User: My target is a phosphoesterase from Candidatus Bathyarchaeota, and I have a 79-residue minibinder for it.

Target: MRLLIVSDIHSNLPALRRVLEDAGPFDAAVCAGDIVGYGPDPGECVGMIEERGFRCVAGNHDAAVVTGDVSGFNPHAAGAVAINERLLDGERRAWLGDLPTGLTFSVEGIEVAVFHGSPHDPLNEYVFPVEAGLRAQAFLDLTGADLLILGHTHVPYVHRLSRRMAVNPGSVGQPRDGDPRASYMVIDVEGGAAAVEHRRVGYDVEEVASRMRRLGLPEMLAVRLFHGW

Starting binder: GRVRIIAEYDALGMKQRLLKESDEEYYVFVQLPTGAAFIFSYDAKTGKLEPFEDAADRFKPSETERIKEAFLKALKAVQ

How does the binder sit?

Advisor: Its sheet covers the target's M220 and W229, using I5, R17, L19, Y27, F29, A37 and I39. Binder G35 and A37 form backbone hydrogen bonds with target G178 and R176. The binder's first helix lies along target Y126 and F128, with E53 and D54 salt-bridged to target R176.

All structures and binding effects here are predictions and may be mistaken. Each trial alters the template, meaning the best design so far.

User: Do E53Y and D54L together reduce binding?

Advisor: Yes, predicted binding falls sharply. The swaps remove both acids that pair with target R176, a plausible cause. The variant cannot be placed reliably on the target, so its contacts are unknown, and neither swap can be blamed alone.

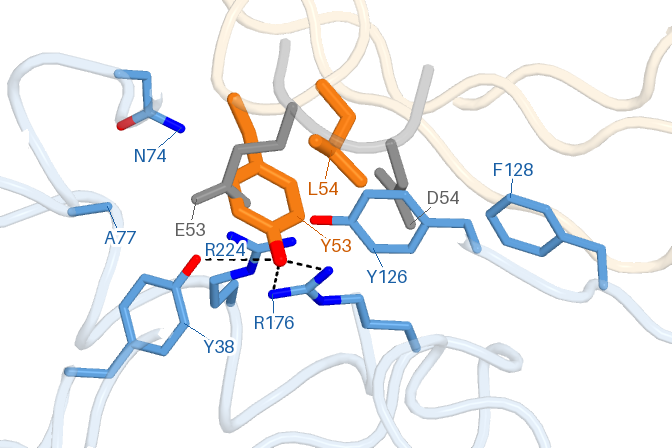
E53Y and D54L near target Y38, Y126, F128 and R176, with old side chains gray, new ones orange and target residues blue. These views use one predicted model apiece and draw its polar contacts as dashes; a bond that most other predictions lack is treated as absent in the text.

User: How does G35A alter recognition of the target?

Advisor: Predicted recognition is about the same. On the fourth strand, glycine's backbone hydrogen bond to target G178 gives way to an alanine contact with target D177, perhaps an even trade. The template keeps G35.

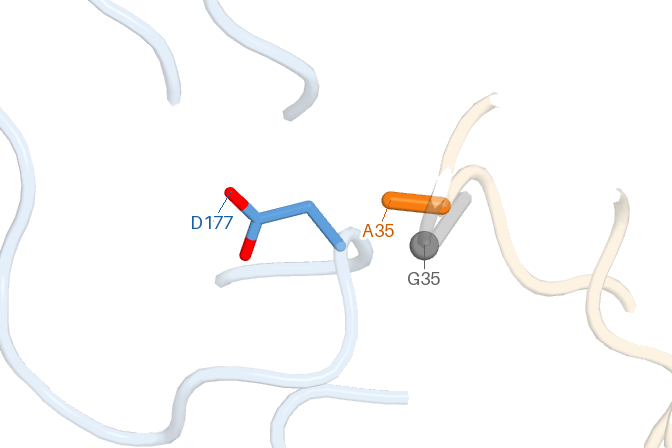
G35A beside target D177.

User: Does A36E with E53W give the target a stronger partner than the template?

Advisor: No, a weaker one is predicted. Binder A36 touches target V155, while E53 bonds with target Y38 and R176. A charge beside valine or a bulky ring replacing the acid could each hurt, but there is no dependable model of the complex to tell which.

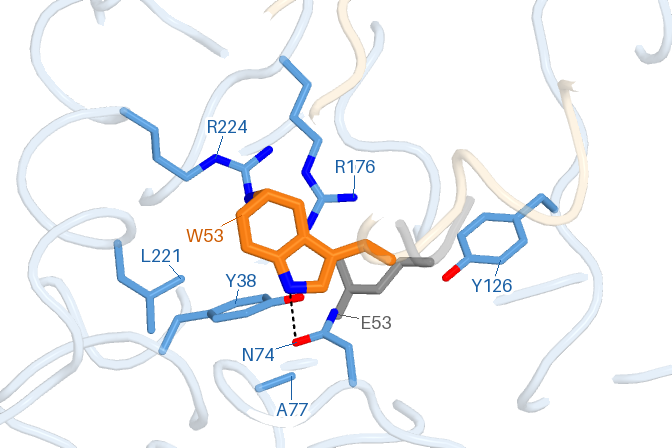
E53W among target Y38, N74, Y126 and R176.

User: Is Y27H worth synthesizing for tighter binding?

Advisor: Probably not, as predicted binding looks unchanged. On the third strand, histidine keeps tyrosine's contacts with target H76 and M220 but loses its hydrogen bond to H76. Binder E25 picks up a bond to H76, which may compensate.

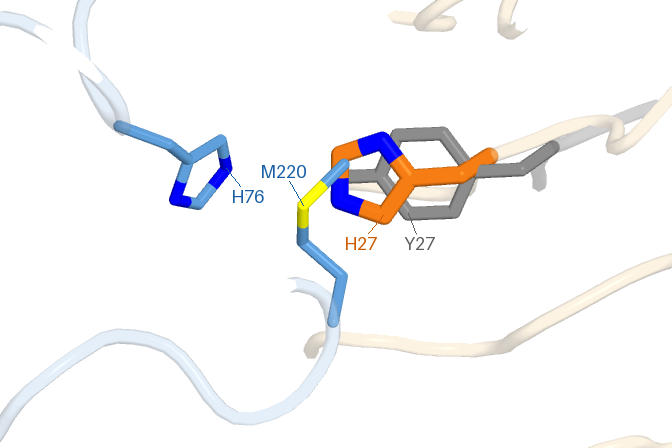
Y27H with target H76 and M220.

User: Is D57Q predicted to strengthen or weaken binding?

Advisor: It is predicted to strengthen it greatly. In the binder's helix, aspartate only rests against target Y126, whereas glutamine also hydrogen-bonds to its backbone, probably because it is longer and can donate a hydrogen. Binder E53 also gives up its bonds to target Y38 and R176, instead meeting F73, Y126 and the backbone of N74. D57Q enters the template.

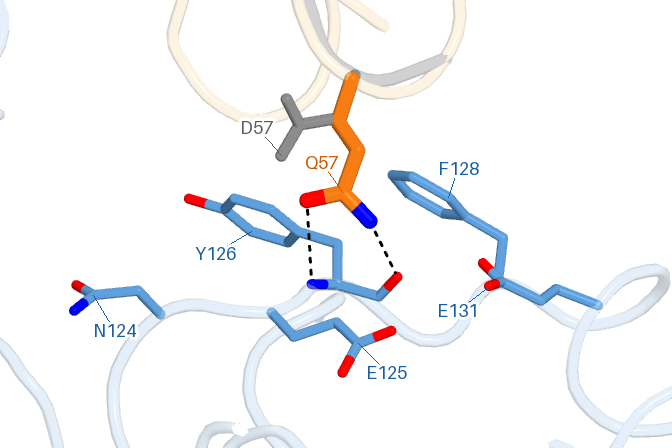
D57Q near target N124, E125, Y126 and F128.

User: Does combining F29H and E53K reduce binding?

Advisor: Yes, the predicted loss is large. Binder F29 lies against target M220 and W229, and E53 now hydrogen-bonds to target N74. Histidine makes a greasy contact more polar and lysine reverses a charge. Either might matter, but no trustworthy placement emerges to show the new contacts.

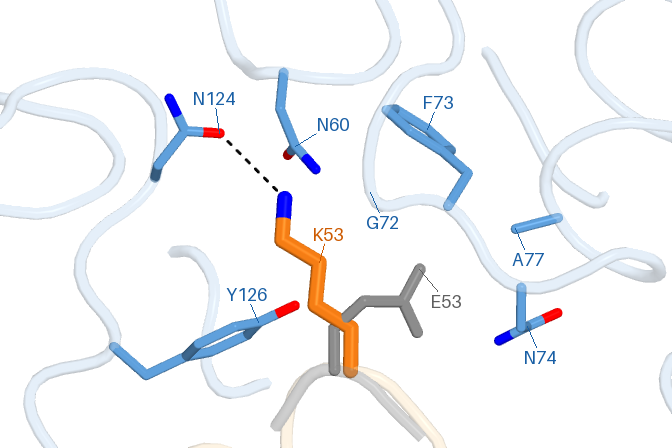
E53K near target G72, F73, N74 and Y126.

User: How do Y27F and F29L together alter recognition?

Advisor: Predicted recognition improves greatly. Binder F27 still touches target H76 and M220, without tyrosine's hydrogen bond. L29 keeps target W229 but leaves M220, which binder V3 and L19 now reach. The sheet may fit this hydrophobic patch better, though the credit cannot be divided between the swaps. Both join the template.

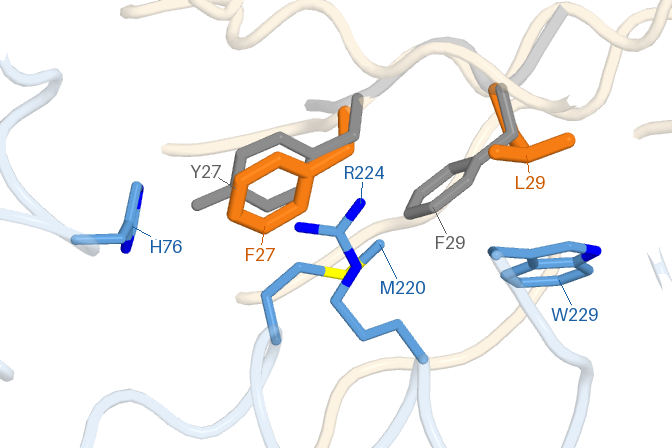
Y27F and F29L with target H76, M220, R224 and W229.

User: Does R58Y make a stronger partner for the target?

Advisor: No, an equivalent one is predicted. Arginine and tyrosine both lean on target F128 from the helix, suggesting that either a long chain or a ring supplies enough surface. R58 stays.

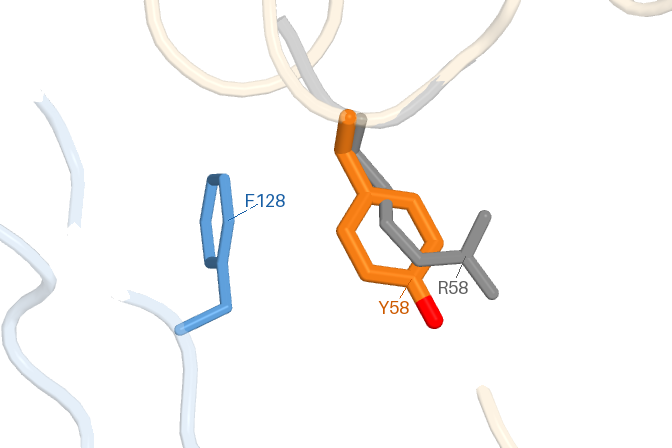
R58Y beside target F128.

User: If I want tighter binding, is F27N worth making?

Advisor: No, it is expected to bind worse. Phenylalanine covers target H76 and M220, while asparagine only grazes H76. Binder I5 and L19 also lose target W229, and binder E21 replaces E25 in bonding to H76. Since tyrosine and histidine also reach both H76 and M220, a ring seems to be what matters. F27 stays.

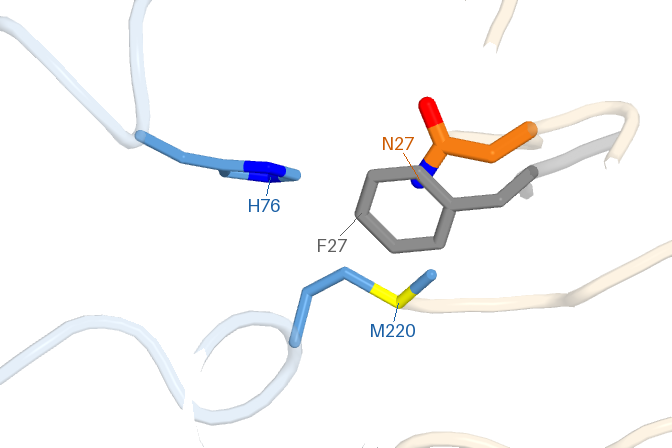
F27N with target H76 and M220.

User: Should I expect E53V to strengthen or weaken binding?

Advisor: It is predicted to weaken it. Glutamate touches target F73, N74 and Y126 and hydrogen-bonds to both the side chain and backbone of N74. Valine retains only F73. Its short, nonpolar side chain cannot make those bonds, which likely explains the loss. The template keeps E53.

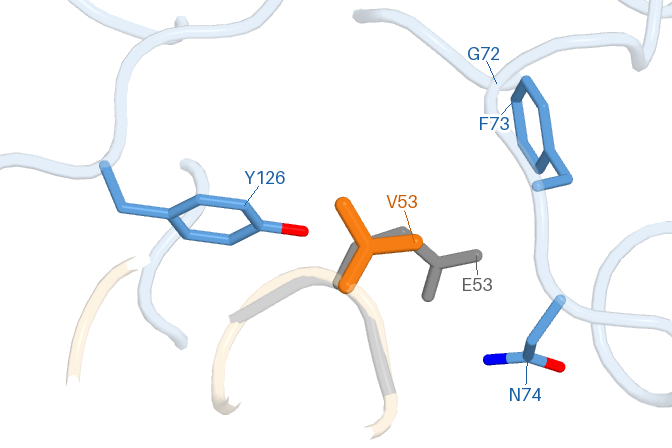
E53V near target G72, F73, N74 and Y126.

User: Does L29V reduce binding?

Advisor: No, it increases predicted binding. Both side chains touch target W229, and binder V3 loses its contact with target M220, so the contacts do not explain the gain. Valine's general preference for strands may contribute. V29 goes into the template.

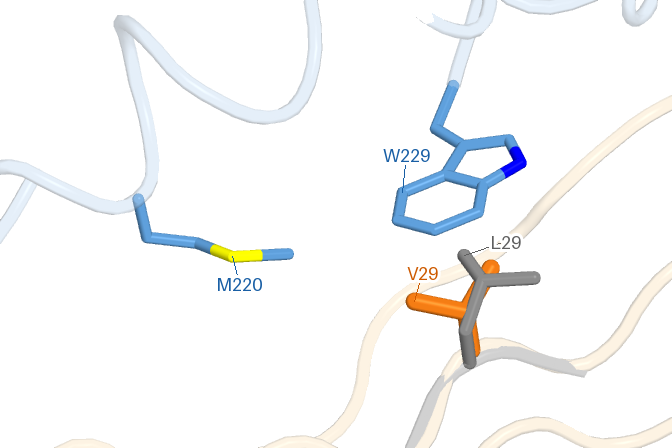
L29V with target M220 and W229.

User: What does G35R do to recognition?

Advisor: Predicted recognition is essentially unchanged. The backbone-to-backbone bond with target G178 goes, but arginine touches G178 and makes its own hydrogen bond to that backbone. As with alanine, one contact seems to stand in for another. G35 remains.

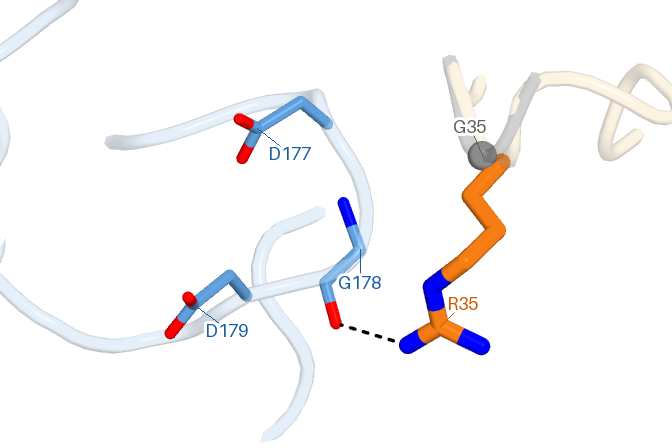
G35R beside target D177, G178 and D179.

User: Would V29R with D54G make a stronger partner than the template?

Advisor: No, a far weaker one is predicted. Binder R29 still touches target W229 but brings a charge to a hydrophobic patch. G54 loses aspartate's salt bridge to target R176 and scarcely reaches target Y126 and F128, and glycine may also loosen the helix. Binder G35 loses its bond to target G178 too. Either swap could be responsible, and neither is kept.

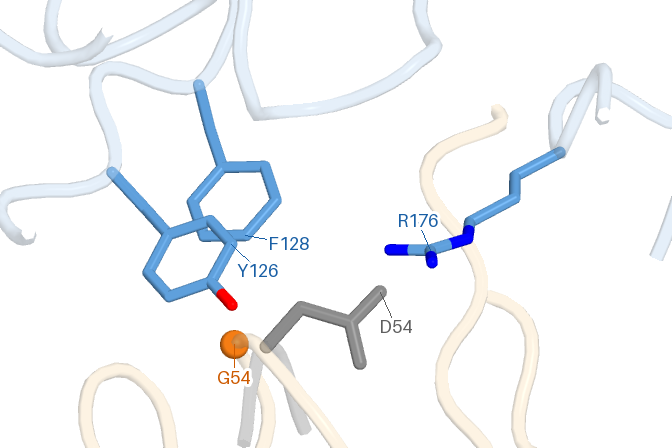
D54G near target Y126, F128 and R176.

User: Is a variant with R2M and L19M worth synthesizing for tighter binding?

Advisor: Probably not, since computed binding holds about level. Binder position 2, in a loop, only brushes target E219 with either side chain. On the second strand, M19 keeps leucine's contact with target W229 but drops M220. The template is unchanged.

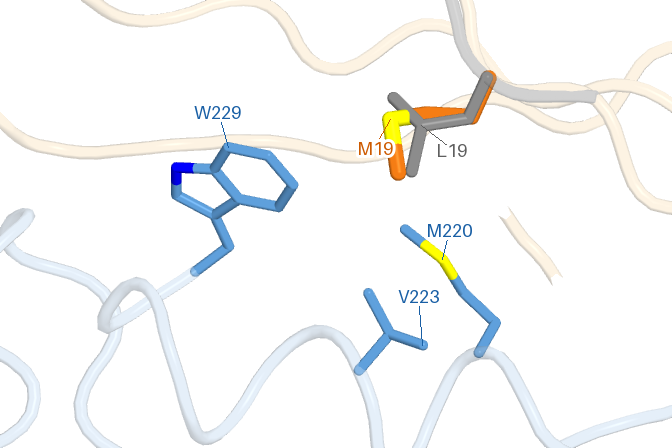
L19M with target M220, V223 and W229.

User: Is I39W predicted to strengthen or weaken binding?

Advisor: Neither, as predicted binding stays about the same. On the fourth strand, tryptophan keeps isoleucine's contacts with target M220 and R224, and also touches target W229 and hydrogen-bonds to its backbone. Binder L19, however, loses both M220 and W229, which may cancel the benefit. I39 stays.

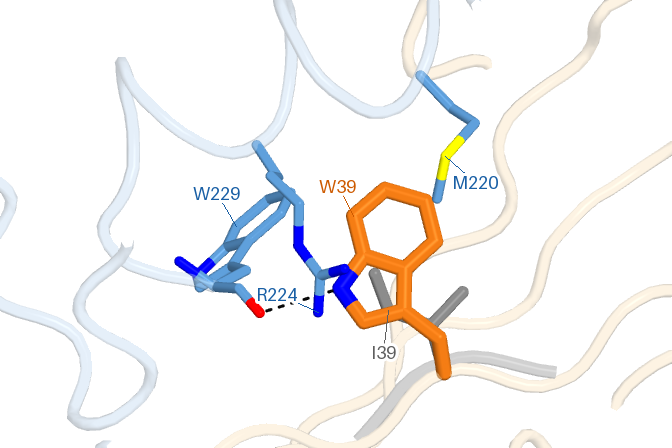
I39W with target M220, R224 and W229.

User: Which design comes out best overall?

Advisor: The template carrying Y27F, F29V and D57Q, which is predicted to bind far better than the start and has a confidently modelled interface.

Final binder: GRVRIIAEYDALGMKQRLLKESDEEYFVVVQLPTGAAFIFSYDAKTGKLEPFEDAAQRFKPSETERIKEAFLKALKAVQ

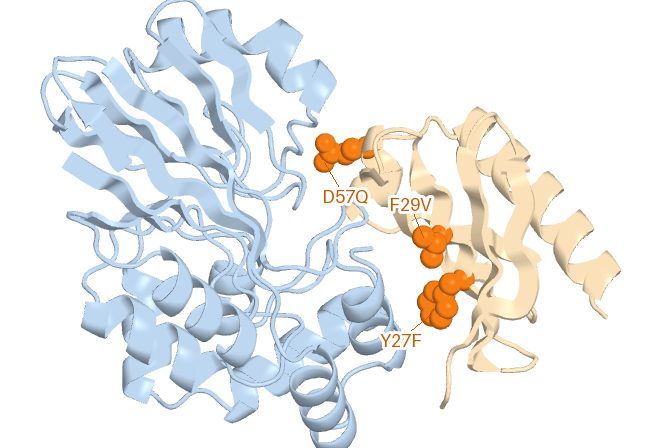
The final complex, with the target pale blue, the binder pale orange and the side chains changed by Y27F, F29V and D57Q as orange spheres.

User: What does this target want from a binder?

Advisor: The predictions favor a largely nonpolar sheet over target H76, M220 and W229. That means a ring at binder position 27 and a compact hydrophobic residue at 29, where valine beats leucine, with L19 and I39 nearby. Binder G35 and A37 add backbone bonds to target G178 and R176.

On the helix, they favor polar side chains with the reach to bond: Q57 to the backbone of target N124 and Y126, E53 to target N74, and D54 to target R176. The case for D54 is less direct, because it changes only alongside other swaps.

They argue against asparagine at binder position 27 and valine at 53. Paired swaps that replace E53 or D54 also fare poorly, including those that put a polar or charged residue at 29 or 36. The alternatives tried at binder positions 2, 19, 35, 39 and 58 are tolerated, but bring no predicted gain.